Our target is a bacterial acyl-CoA dehydrogenase/oxidase C-terminal domain-containing protein.

Here is its sequence: MINHATTEVFIDDLRISQDQRIGKEGKGFRYILDGMNAERILIGAECIGDARWFIQKATDYAKNREVFNRPIGQNQGIQFPIARAYAQSEAADLMVRKAGELFDSGEPCGKEANMAKLLAADASWEAADVCMQTHGGFGFAEEYDIERKFRETRLYRIAPVSTNLILSYLAEHVLGLPRSF

And here is the starting minibinder: MLERLRELAEEAKEEAKKNGPSDEVMEILAEAAKVVRELAEDYEDDELVKKAVRIFRSQFRHSPEYEDYPELFVDDAIEILEILAEVVEEASR

Every structure and binding outcome that follows is a computed prediction, with no measurement behind it.

The first variant changes the binder's Phe60 to Met, and it is predicted to bind better. Neither side chain, on helix 3, keeps up a contact with the target. Nearby, though, binder Ser58 gains a hydrogen bond to target Glu39, and binder Ser58 and His62 settle against target Pro160. The benefit may therefore be indirect, with flexible methionine letting its neighbours adjust. This becomes the running best.

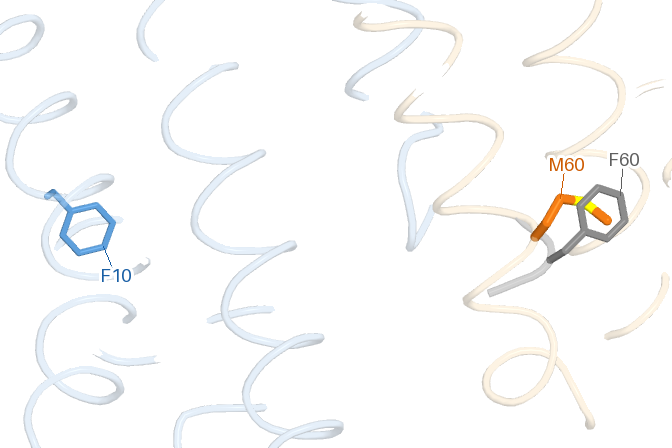
Binder Phe60 to Met with target Phe10, showing the old side chain in gray, the new in orange and the target in blue. These views use one predicted model apiece and draw its polar contacts as dashes; the text goes by what most predictions agree on, which may be fewer bonds.

On helix 4, Asp76 to Met is predicted to diminish binding sharply. The aspartate rests against target Ile158 and hydrogen-bonds to Ser162. Methionine touches both and reaches target Val161, but the hydrogen bond is gone. Extra nonpolar contact seems a poor trade for it, so we keep Asp76.

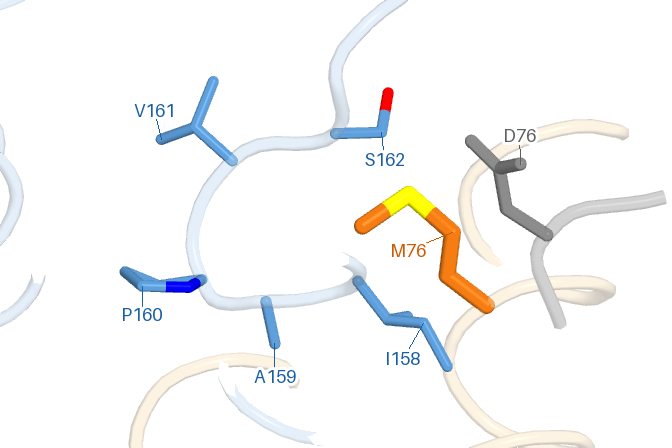
Binder Asp76 to Met, beside the target stretch from Ile158 to Ser162.

With Ile55 to Phe, on helix 3, the design is predicted to bind better. Isoleucine lies against target Leu155, Tyr156 and Ala159. The larger ring keeps these and reaches Ile43, probably filling this hydrophobic patch more fully. Binder Lys51 also gains a salt bridge to target Glu46, although binder Ser58 and His62 lose their hydrogen bonds to target Glu39. We carry Phe55 forward with Met60.

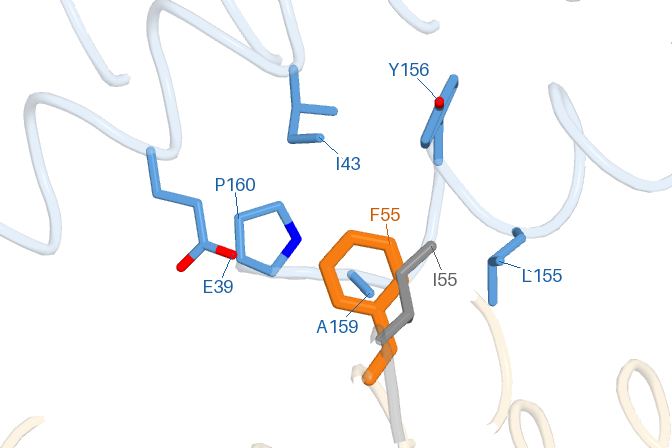
Binder Ile55 to Phe, among target Ile43, Leu155, Tyr156 and Ala159.

Trimming Glu79 to Ala, on helix 4, is predicted to diminish binding. Both residues touch target Ile158, so the contacts don't explain the difference. In the starting design this glutamate forms a salt bridge with target Arg154, which hints that its charge matters. Glu79 stays.

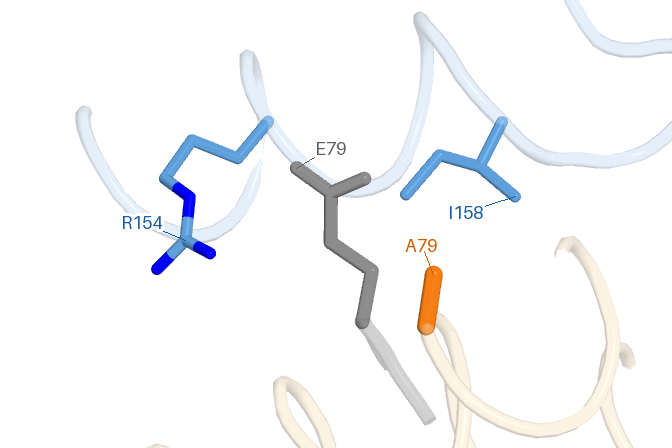
Binder Glu79 to Ala, with target Arg154 and Ile158.

In a binder loop, Glu65 to Asp leaves predicted binding about the same. The shorter acid preserves the salt bridge to target Arg40 and also touches target Leu165. Either length apparently delivers the charge, and the running best is unchanged.

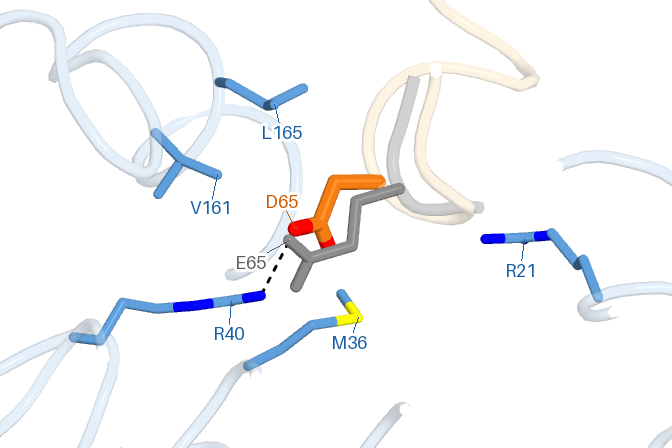
Binder Glu65 to Asp, overlaid near target Met36, Arg40 and Leu165.

Now take Leu72 to Ser together with Glu90 to Val, both on helix 4. This variant is predicted to bind worse. Serine gives up leucine's contacts with target Asn164 and Leu165. Valine touches target Tyr144, Glu147 and Arg151, but cannot make glutamate's salt bridges to Arg148 and Arg151. We can't divide the cost between these substitutions, and neither is kept.

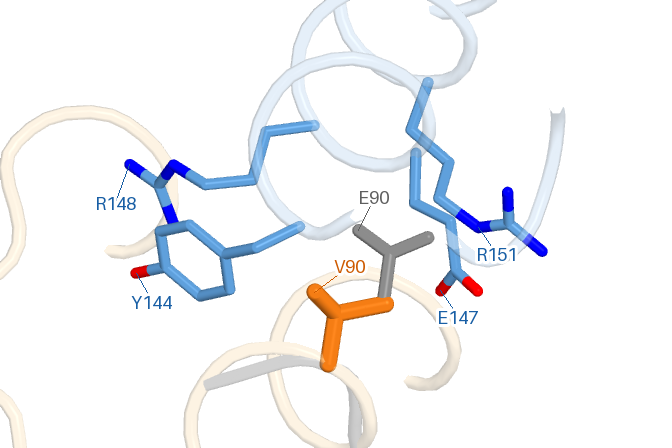
Binder Glu90 to Val, overlaid near target Tyr144, Glu147, Arg148 and Arg151.

At the binder's C-terminal end, pairing Ala91 to Asp with Arg93 to Tyr is predicted to diminish binding. Where alanine only grazes target Tyr144 and Arg148, aspartate hydrogen-bonds to the tyrosine and forms a salt bridge with the arginine. However, binder position 93 loses its salt bridge to target Glu147, and binder Glu90 no longer nestles against target Arg148 and Arg151. The losses may outweigh the gains, and we leave the pair behind.

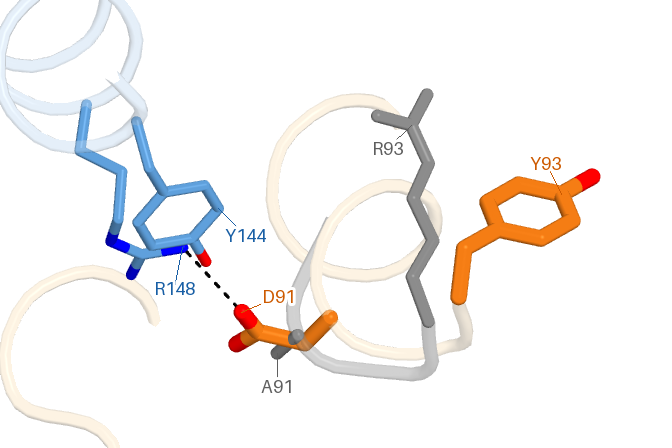
Binder Ala91 to Asp and Arg93 to Tyr, overlaid with target Tyr144 and Arg148.

What about Lys51 to Arg, on helix 3? That variant is predicted to bind worse. Arginine keeps the salt bridges to target Glu46 and Glu152 and the hydrogen bond to Tyr156, but lacks lysine's contact with target Leu155. The charge is the same, so perhaps its broad, flat tip fits less well. We retain lysine.

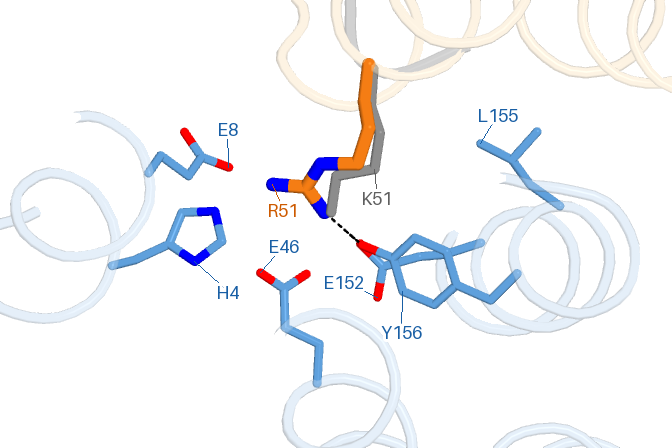
Binder Lys51 to Arg, overlaid among target Glu46, Glu152, Leu155 and Tyr156.

In the loop before helix 3, Asp46 to Gln gives a variant predicted to bind far worse. Aspartate forms a salt bridge with target Arg148, whereas neutral glutamine finds no lasting partner. The binder shifts on the target, gaining contacts through its Arg61 and Pro64 while losing some through Lys51, Asp76 and Glu86. The bridge may help hold the binder in place, and Asp46 stays.

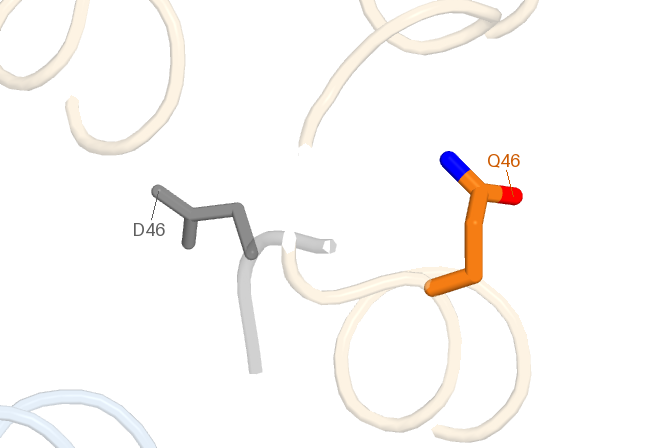
Binder Asp46 to Gln, overlaid, with no target residue near enough to draw.

Changing Asp46 to His is also predicted to diminish binding greatly. Histidine, usually uncharged, likewise fails to engage target Arg148, and binder Val87 loses its backbone hydrogen bond to that arginine. Such different replacements sharing an outcome point to the negative charge as what matters. The running best stands.

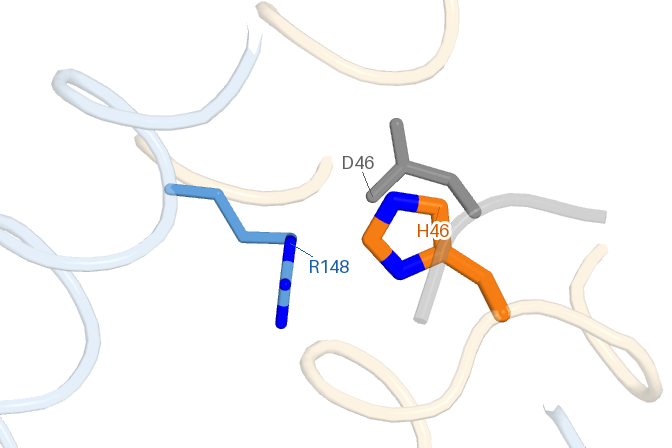
Binder Asp46 to His, with target Arg148.

Next we combine Phe55 to Ile with Ala91 to Asp, and the result is predicted to bind far worse. Returning to isoleucine forfeits the contact with target Ile43, and binder Lys51 loses its bridge to target Glu46. Asp91 this time only brushes target Tyr144 and Arg148. The earlier single substitution at position 55 suggests that losing the ring contributes, but aspartate's share is unknown. Neither is adopted.

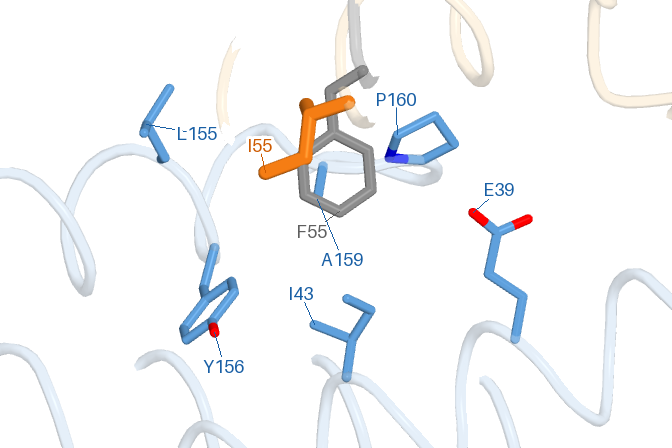
Binder Phe55 to Ile, among target Ile43, Leu155, Tyr156 and Ala159.

A variant carrying Leu48 to Ala and Glu79 to Leu is predicted to bind much worse. In the running best, Leu48 on helix 3 leans against target Arg148 and Glu152, while Glu79 meets target Ile158. The variant cannot be placed reliably on the target, so its contacts are unknown. Lost bulk, lost charge or both could be responsible, and we keep the original residues.

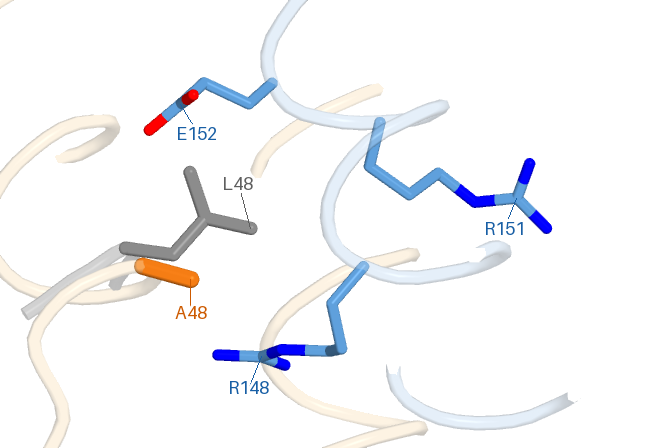
Binder Leu48 to Ala, laid onto the earlier pose beside target Arg148, Arg151 and Glu152.

On helix 4, Val87 to Arg is predicted to diminish binding steeply. Valine sits against target Arg151 and makes a backbone hydrogen bond with Arg148. The new arginine loses both interactions and lies against target Arg148, whose salt bridge with binder Asp46 disappears. A long, positive side chain probably disturbs this already positive patch. Val87 remains.

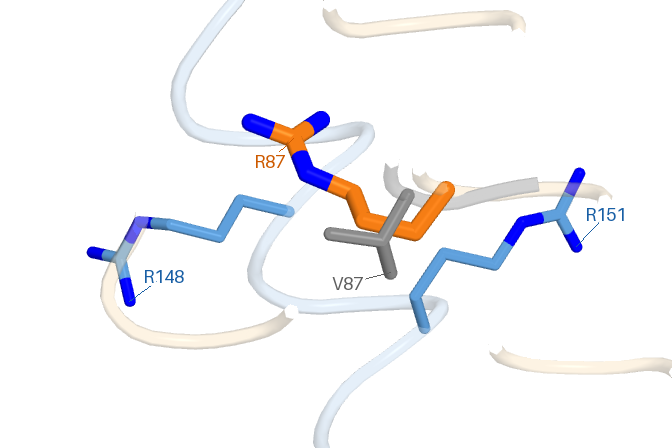
Binder Val87 to Arg, with target Arg148 and Arg151.

One turn along, Glu90 to His makes little difference to predicted binding. Glutamate bridges to target Arg148 and Arg151, but sits close to the like charge of Glu147. Histidine lies against all of these and target Tyr144, hydrogen-bonding to Tyr144 and Glu147. The new contacts and relief from repulsion may offset the lost bridges. We stay with the running best.

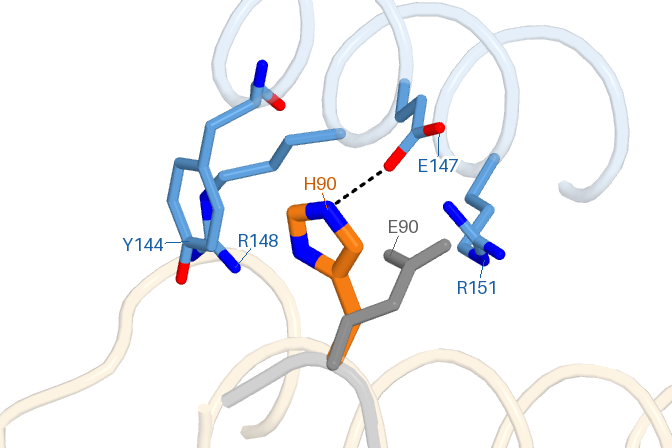
Binder Glu90 to His, with target Tyr144, Glu147, Arg148 and Arg151.

Together, Arg54 to Tyr and Glu90 to Met are predicted to boost binding. On helix 3, tyrosine replaces a salt bridge to target Glu39 with a hydrogen bond and adds contact with target Ile11. Methionine stretches along target Tyr144, Glu147, Arg148 and Arg151, makes a backbone hydrogen bond with Tyr144, and brings no charge to repel Glu147. Broader contact could help at either site, but neither substitution is tested alone. We keep both.

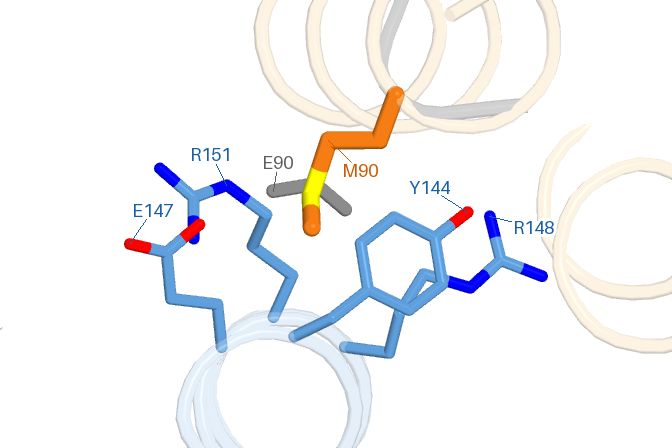
Binder Glu90 to Met, overlaid near target Tyr144, Glu147, Arg148 and Arg151.

That variant is the best overall, and it is predicted to bind far better than the start, with a confidently modelled interface. It carries Arg54 to Tyr, Ile55 to Phe, Phe60 to Met and Glu90 to Met.

Here is its sequence: MLERLRELAEEAKEEAKKNGPSDEVMEILAEAAKVVRELAEDYEDDELVKKAVYFFRSQMRHSPEYEDYPELFVDDAIEILEILAEVVEMASR

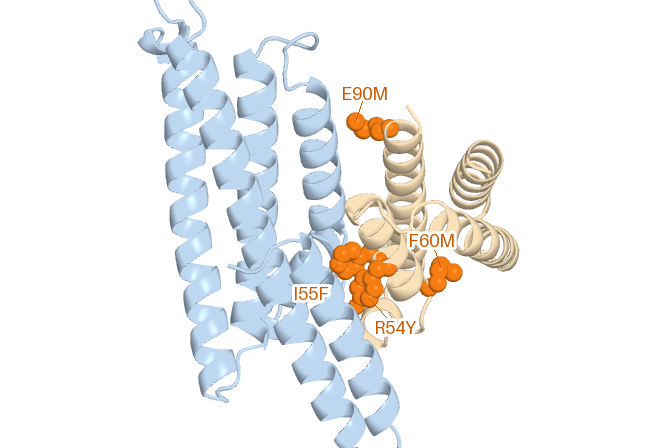
The final complex, with the target pale blue, the binder pale orange and the substituted side chains as orange spheres.

So what does this target want? The predictions favor an interface carried by binder helices 3 and 4 and their neighbouring loops. They favor an aromatic ring at binder position 55, reaching target Ile43, Leu155 and Ala159, and specific polar partners around it: Asp46 for target Arg148, Lys51 for target Glu152 and Tyr156, and Asp76 for target Ser162. On the binder they also prefer glutamate at 79, compact valine at 87, methionine at 60, and Tyr54 paired with Met90, while either acid serves at 65. Leu48 and Leu72 look worth keeping, though that evidence comes only from paired substitutions.

Above all, the predictions argue against neutralizing binder Asp46, trading Asp76's hydrogen bond for nonpolar bulk, or putting an arginine at 87 beside the target's own arginines.